The nanobody studied here covers a largely helical surface of shikimate kinase from Lachnospiraceae, where charged and nonpolar side chains surround a glycine-rich loop.

Target sequence: MNNIYLIGFMGCGKSTLAKNLAEALNMHCMDLDQLIEAKAGQSIRELFDEKGEEYFRDLETYYLKETSNLKNTIVSTGGGAVGREVNRQFLKAQMTFYLEWPFEVLYSRIAGDEKRPLSKSYEQLLELYQYRRALYEESAVYTIGCQDETPYLLVKKIIKLLQEK

Starting nanobody: QVQLVESGGGLVQPGGSLRLSCAASGFTISDYFIGWYRQAPGKQRELVARFVRGRPLKYADSVKGRFTISGDNAKNTVYLQMNSLKPEDTAVYYCNAFSAYGNSPSLLKNYWGQGTQVTVSS

The predicted pose of the binder on its target:
Amino acid sequence: MNNIYLIGFMGCGKSTLAKNLAEALNMHCMDLDQLIEAKAGQSIRELFDEKGEEYFRDLETYYLKETSNLKNTIVSTGGGAVGREVNRQFLKAQMTFYLEWPFEVLYSRIAGDEKRPLSKSYEQLLELYQYRRALYEESAVYTIGCQDETPYLLVKKIIKLLQEK
Amino acid sequence: QVQLVESGGGLVQPGGSLRLSCAASGFTISDYFIGWYRQAPGKQRELVARFVRGRPLKYADSVKGRFTISGDNAKNTVYLQMNSLKPEDTAVYYCNAFSAYGNSPSLLKNYWGQGTQVTVSS
């Protein structure tokens, strides 16, 4: 009984895919960011603002490792979880899928969800995307190349890969 | 409160040098992409240099080889060393910090300083 981990840049649909995959495989679903918020009694934004990013990252590392105690669970992580080497080493040892979307697709999803002007955020987000791409690739057993796929089609793609084991 | 404070601007002759500082408070610079931008009169703000985790990531073509971005984590400060200054470098220079580790769009932080004037003229 193995857990499955989904990683990827913001806007890649990790949480939605995790729910759909869990339903299709009759597994549990866990969003790591939501777990951290529940355990801390605060939103991640409040944790960043009041206690700093390093405090949040310590909680993230702790709870990521604690997911190894779960059974039959699809775990989706926050997009920044791959920032720490210890987290990458943990994920590399797990059945981890990287959801790789073209930046333009991710940007359009992010821009649709934000109130901030798009022009300044585009270049900064592109640089962040390029910076993180190698970290995701390093952390994953499989990289899932995505274009226009619906969550349903991505679930089928992952199930097919799991059956090939 | 989060704050970025630029300093080190001034008047300099062509060929001269200046060192700009961007002191950060309320956050740790190693967790952010730090950028220097500039805005000349009548022009749009443009990226000059970008820096993350002790490494320069990018320089504008117009400053490449003349400007150097660097950081001091102990002082929580990023610097822009500007050598061989030209009249075209005259602008207000702004420091920017953008999240390197945000998990989601709502966690991305984008902070700007107030700017420091650089004037290159004889």

Every structure and effect described comes from a computational prediction of the interface, not from measurement. Residues are numbered sequentially along each chain, without an antibody scheme. All edits are in the binder, and each mutant is built on and compared with the best design so far.

What does p.Tyr101Phe + p.Gly102Glu do in CDR3?

Result: Predicted affinity is essentially unchanged, so the starting design stays. In a shifted pose, Glu102 forms a salt bridge with target Arg132, and Phe101 lies against target Phe48 and Phe56. Binder Asn103 loses hydrogen bonds to target Asp33 and Arg57, which may cancel these gains.

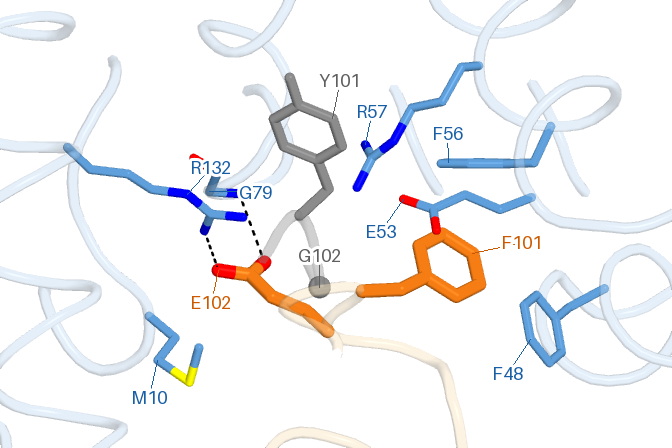
Edits p.Tyr101Phe + p.Gly102Glu near target Phe48, Phe56 and Arg132, with old side chains gray, new ones orange and target residues blue. Each close-up shows one of several predicted models, with close polar atoms joined by dashes; the text counts only contacts that most of the models share.

How does p.Arg53Tyr + p.Asn103Leu, spanning CDR2 and CDR3, fare?

Result: It comes out far behind in the prediction, with no reliable pose. Arg53 only grazes the target beforehand, but Asn103 hydrogen-bonds to target Asp33, Arg57, Glu60 and the Gly80 backbone. Leucine cannot replace those amide bonds, making it the likelier cause.

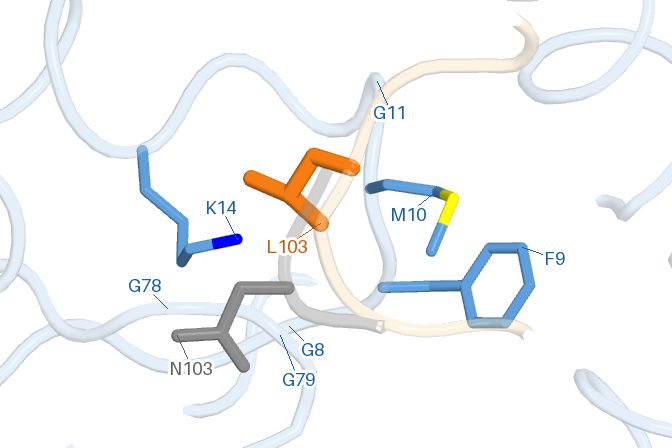
Edit p.Asn103Leu, overlaid on the earlier pose, near target Met10, Gly78 and Gly79.

What follows from p.Leu57Phe + p.Ser99Thr, in CDR2 and CDR3?

Result: Predicted affinity rises, and both edits are carried forward. Leu57 has no consistent partner, whereas Phe57 reaches target Glu127, Gln130 and Tyr131, plausibly thanks to its broad ring. Thr99 replaces a scarcely engaged serine, touching target Phe48 and hydrogen-bonding to Glu53. The pose also shifts, and neither edit can be credited alone.

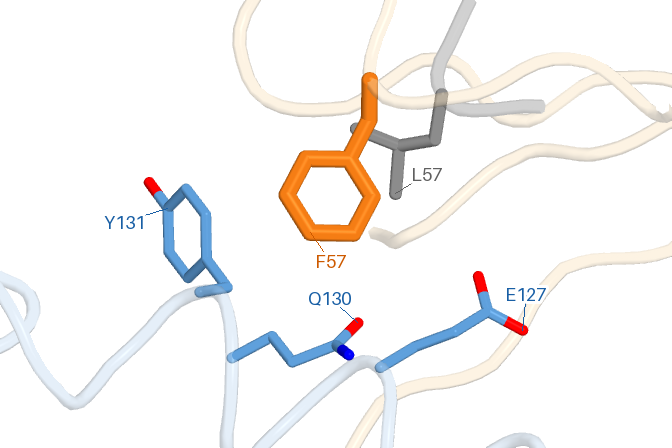
Edit p.Leu57Phe beside target Glu127, Gln130 and Tyr131.

What is the effect of p.Arg53Leu + p.Asn110Arg, in the same loops?

Result: The predicted effect is strongly negative, and the binder's placement becomes uncertain. The edits remove the side chains that hydrogen-bond to target Tyr131 and Gln124, respectively. Leucine has no polar group to offer, and arginine may be too long to stand in for asparagine.

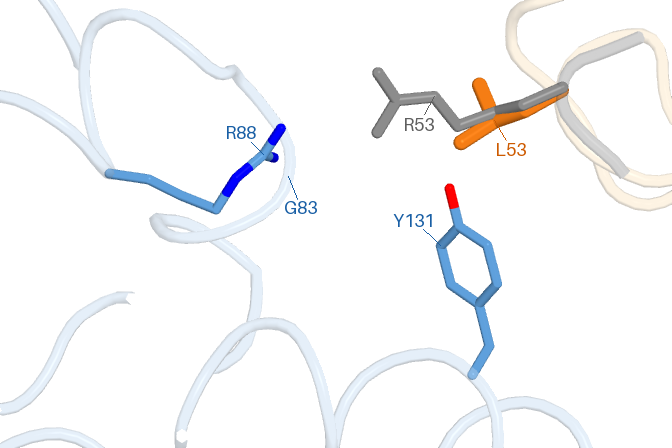
Edit p.Arg53Leu, overlaid on the earlier pose, near target Gly83, Arg88 and Tyr131.

How does p.Phe57Pro + p.Tyr101Phe compare?

Result: Predicted affinity is lower. Pro57 gives up the packing against target Glu127, Gln130 and Tyr131, and binder Arg53 also lets go of that tyrosine. Phe101 still touches target Ile44 and Phe48, so the loss probably lies mainly in CDR2.

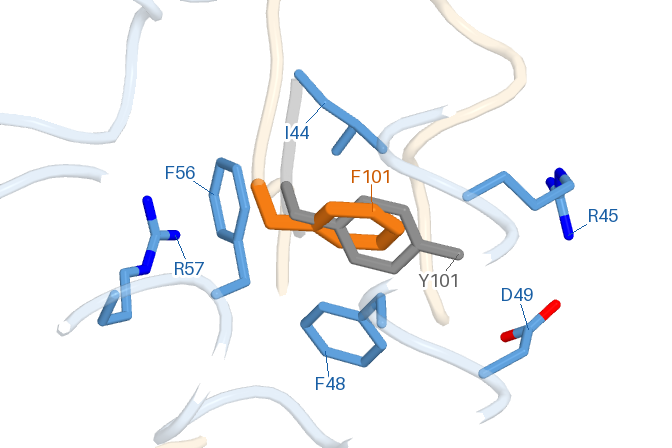
Edit p.Tyr101Phe among target Ile44, Arg45, Phe48 and Phe56.

What happens when CDR3 receives p.Thr99Asp + p.Asn110Asp?

Result: The pair is predicted to destabilize the complex greatly, and no dependable pose emerges. Thr99 hydrogen-bonds to target Glu53, which an aspartate would probably repel. Asp110 also lacks the donor group that asparagine may use in bonding to target Gln124.

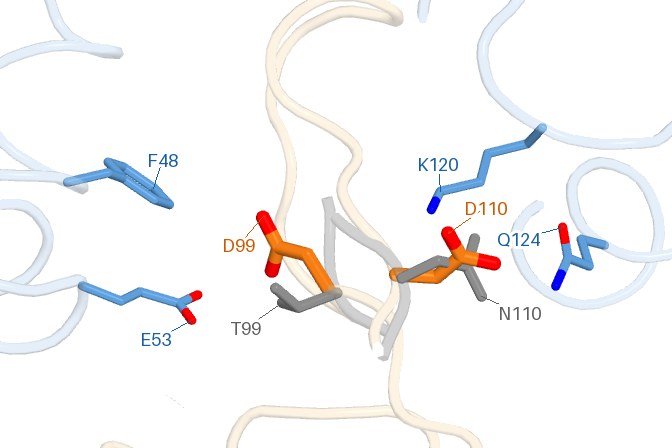
Edits p.Thr99Asp + p.Asn110Asp with target Phe48, Glu53, Lys120 and Gln124.

Where does p.Arg50Ser + p.Leu107Phe, in CDR2 and CDR3, land?

Result: This mutant comes out behind in the prediction. Ser50 makes a hydrogen bond to target Glu127 in place of arginine's salt bridge, while Phe107 rests against target Arg45 as leucine does. The lost charge pair seems the likelier explanation.

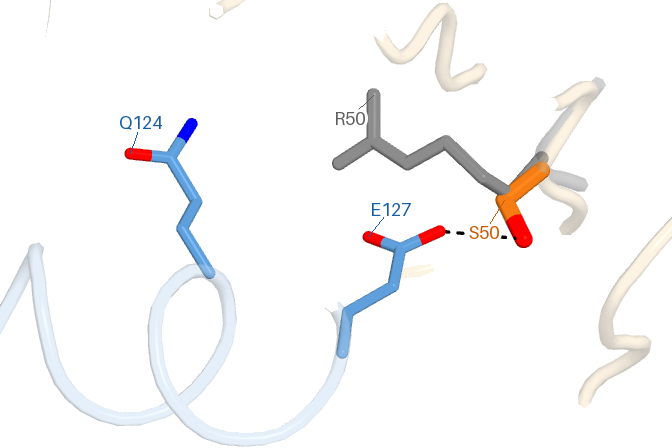
Edit p.Arg50Ser near target Gln124 and Glu127.

What about p.Lys58Asp + p.Phe98Thr, again in CDR2 and CDR3?

Result: Predicted affinity falls sharply, leaving the pose unresolved. Threonine removes the ring that covers target Gln124. Lys58 has no stable contact to lose, though an acid near target Glu127 could be unfavorable.

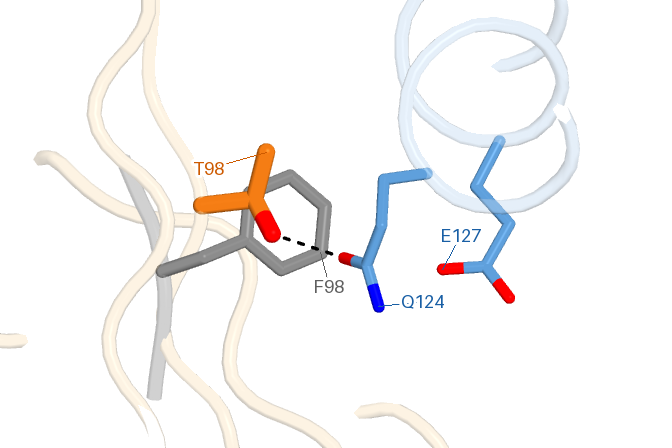
Edit p.Phe98Thr with target Gln124 and Glu127.

How does CDR3 respond to p.Ala100Ile + p.Gly102Pro?

Result: These edits are predicted to stabilize the complex, and both are kept. Ile100 retains alanine's backbone hydrogen bond to target Arg132 and adds packing against Tyr131. Where glycine only brushes the surface, Pro102 meets target Leu128 and bonds through its backbone to Arg132. Added nonpolar contact and a stiffer loop may both contribute.

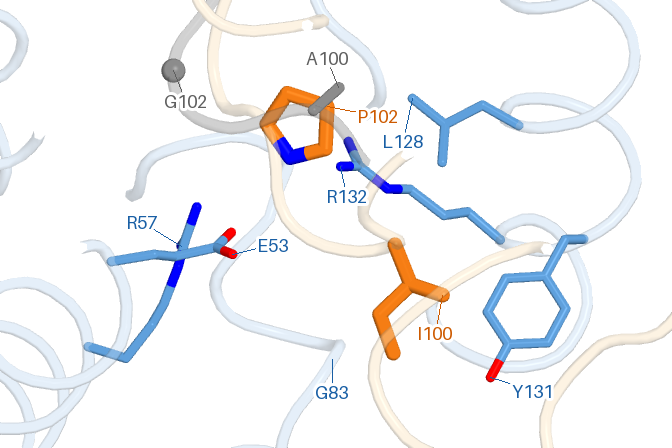
Edits p.Ala100Ile + p.Gly102Pro near target Leu128, Tyr131 and Arg132, with the old binder overlaid on the new pose.

What does p.Thr99Ser + p.Leu107Phe bring?

Result: Predicted affinity is higher, making this the best design so far. The restored Ser99 keeps the hydrogen bond to target Glu53. Phe107 contacts target Ile44, Arg45 and Phe48, whereas leucine at this stage reaches Ile44 and Phe48. The larger ring may fit this patch better; its earlier outing involves a different background and an accompanying edit at binder Arg50.

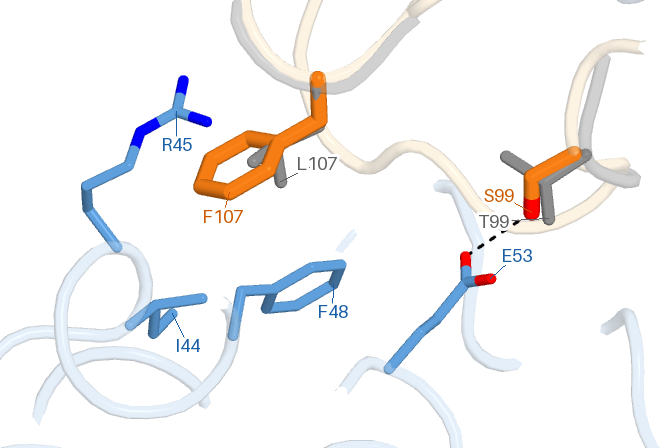
Edits p.Thr99Ser + p.Leu107Phe with target Ile44, Arg45, Phe48 and Glu53.

What is the outcome of p.Arg50Lys + p.Pro102Glu?

Result: The predicted effect is negative. Lys50 preserves the salt bridge to target Glu127, and Glu102 replaces proline's backbone bond to target Arg132 with a salt bridge. However, the pose moves, and binder Ser99 and Tyr101 lose hold of target Glu53. As with the earlier Glu102, rearrangement may offset the new charge pair.

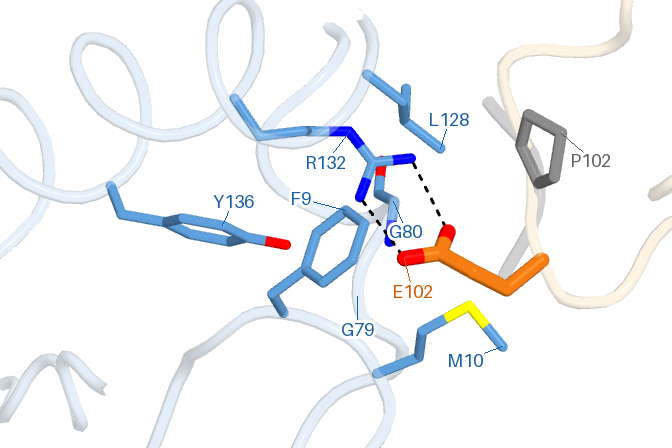
Edit p.Pro102Glu near target Met10, Gly79 and Arg132.

How does p.Phe57Arg + p.Leu108Asn, in CDR2 and CDR3, perform?

Result: Predicted affinity is much lower, and the pose shifts. Arg57 still touches target Tyr131 but no longer Glu127. Asn108 trades leucine's packing against target Gln124 and Leu125 for a backbone bond to Ser119. Both sites plausibly prefer nonpolar bulk.

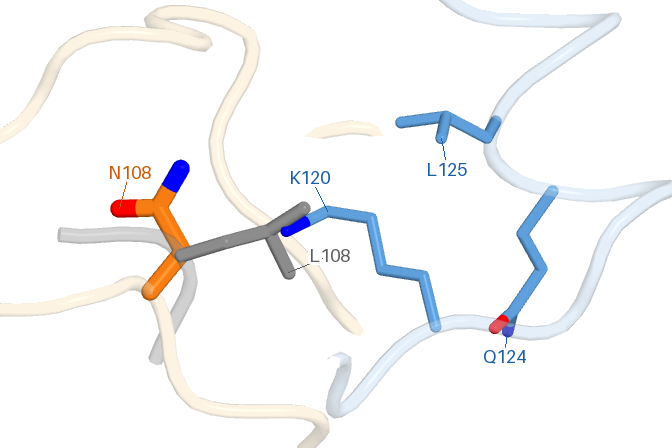
Edit p.Leu108Asn beside target Lys120, Gln124 and Leu125.

What comes of p.Phe33Leu + p.Phe98Tyr, in CDR1 and CDR3?

Result: The mutant finishes far behind in the prediction and cannot be placed reliably. Phe33 spans target Glu127, Leu128 and Tyr131, which leucine may cover poorly. Tyr98 adds a hydroxyl to the ring lying against target Gln124. Either edit could be responsible.

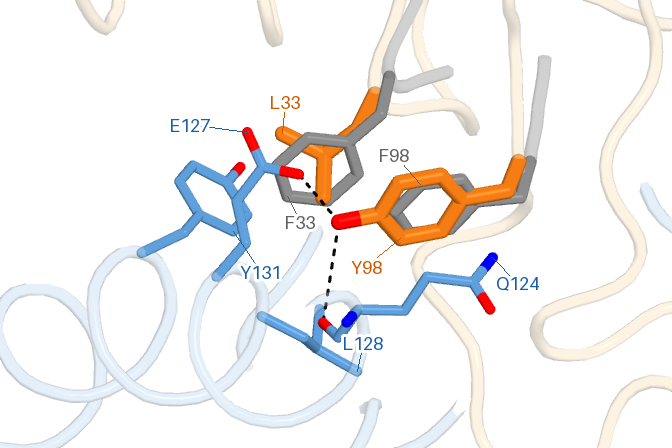
Edits p.Phe33Leu + p.Phe98Tyr with target Gln124, Glu127, Leu128 and Tyr131.

What does p.Phe57Val + p.Asn103Gly change?

Result: Predicted affinity falls steeply. Val57 loses the ring's hold on target Glu127 and Tyr131. Gly103 merely skims the site where asparagine hydrogen-bonds to target Asp33 and the Gly80 backbone. Both replacements appear too small.

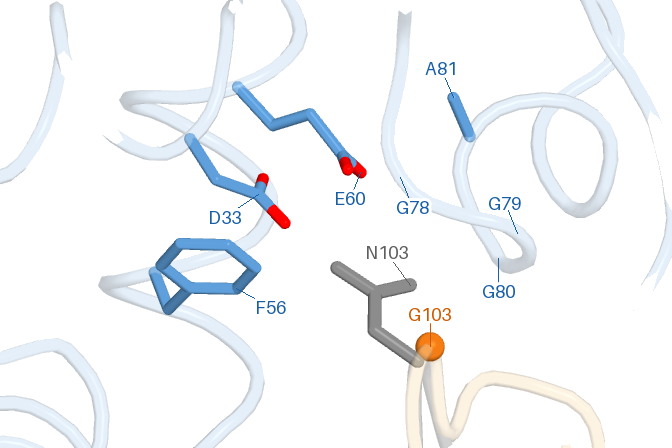
Edit p.Asn103Gly near target Asp33, Gly78, Gly79 and Gly80.

How does p.Tyr101Leu + p.Asn103Met turn out?

Result: The predicted effect is large and negative. Tyr101 contacts target Glu53, Arg57, Gly83 and Arg84, but in the shifted pose leucine keeps only Glu53. Met103 leaves asparagine's polar site for target Ile44 and Phe48, suggesting that the site does not suit a nonpolar side chain.

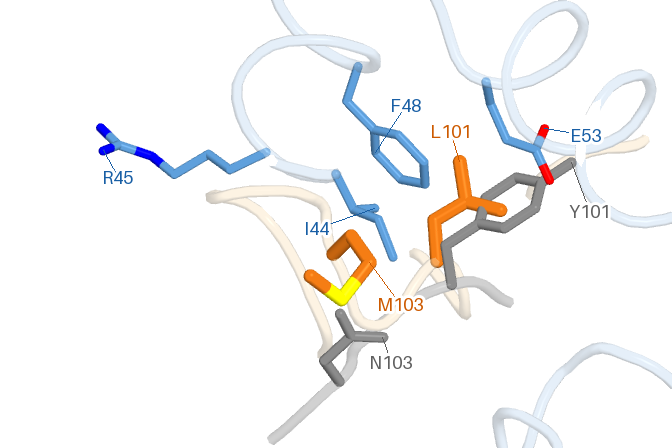
Edits p.Tyr101Leu + p.Asn103Met near target Ile44, Phe48 and Glu53, with the old binder overlaid on the new pose.

The best design overall carries p.Leu57Phe + p.Ala100Ile + p.Gly102Pro + p.Leu107Phe. It comes out far ahead of the start in the prediction, with a confidently modelled interface.

Final nanobody: QVQLVESGGGLVQPGGSLRLSCAASGFTISDYFIGWYRQAPGKQRELVARFVRGRPFKYADSVKGRFTISGDNAKNTVYLQMNSLKPEDTAVYYCNAFSIYPNSPSFLKNYWGQGTQVTVSS

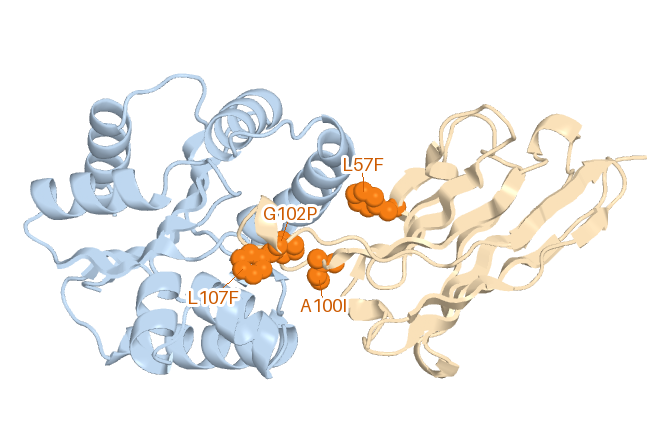
The whole final complex, with the target pale blue, the binder pale orange and side chains that differ from the start as orange spheres.

Because the edits come in pairs, preferences at single positions are inferences. Along the target helix running through Gln124 to Arg132, the predictions favor nonpolar cover from binder Phe33, Phe57, Phe98, Ile100 and Leu108. They also favor a positive charge at binder position 50 opposite target Glu127, and an amide at position 110 opposite target Gln124.

Elsewhere in CDR3, they favor a small hydroxyl at 99 for target Glu53, an aromatic ring at 101, proline at 102, and phenylalanine at 107 against target Ile44 and Phe48. Binder Asn103 appears central, bonding to target Asp33 and the glycine-rich loop: every mutant that replaces it falls far behind in the prediction. The predictions disfavor shrinking the aromatic contacts, placing an acid against target Glu53, and gaining a salt bridge at the expense of established hydrogen bonds.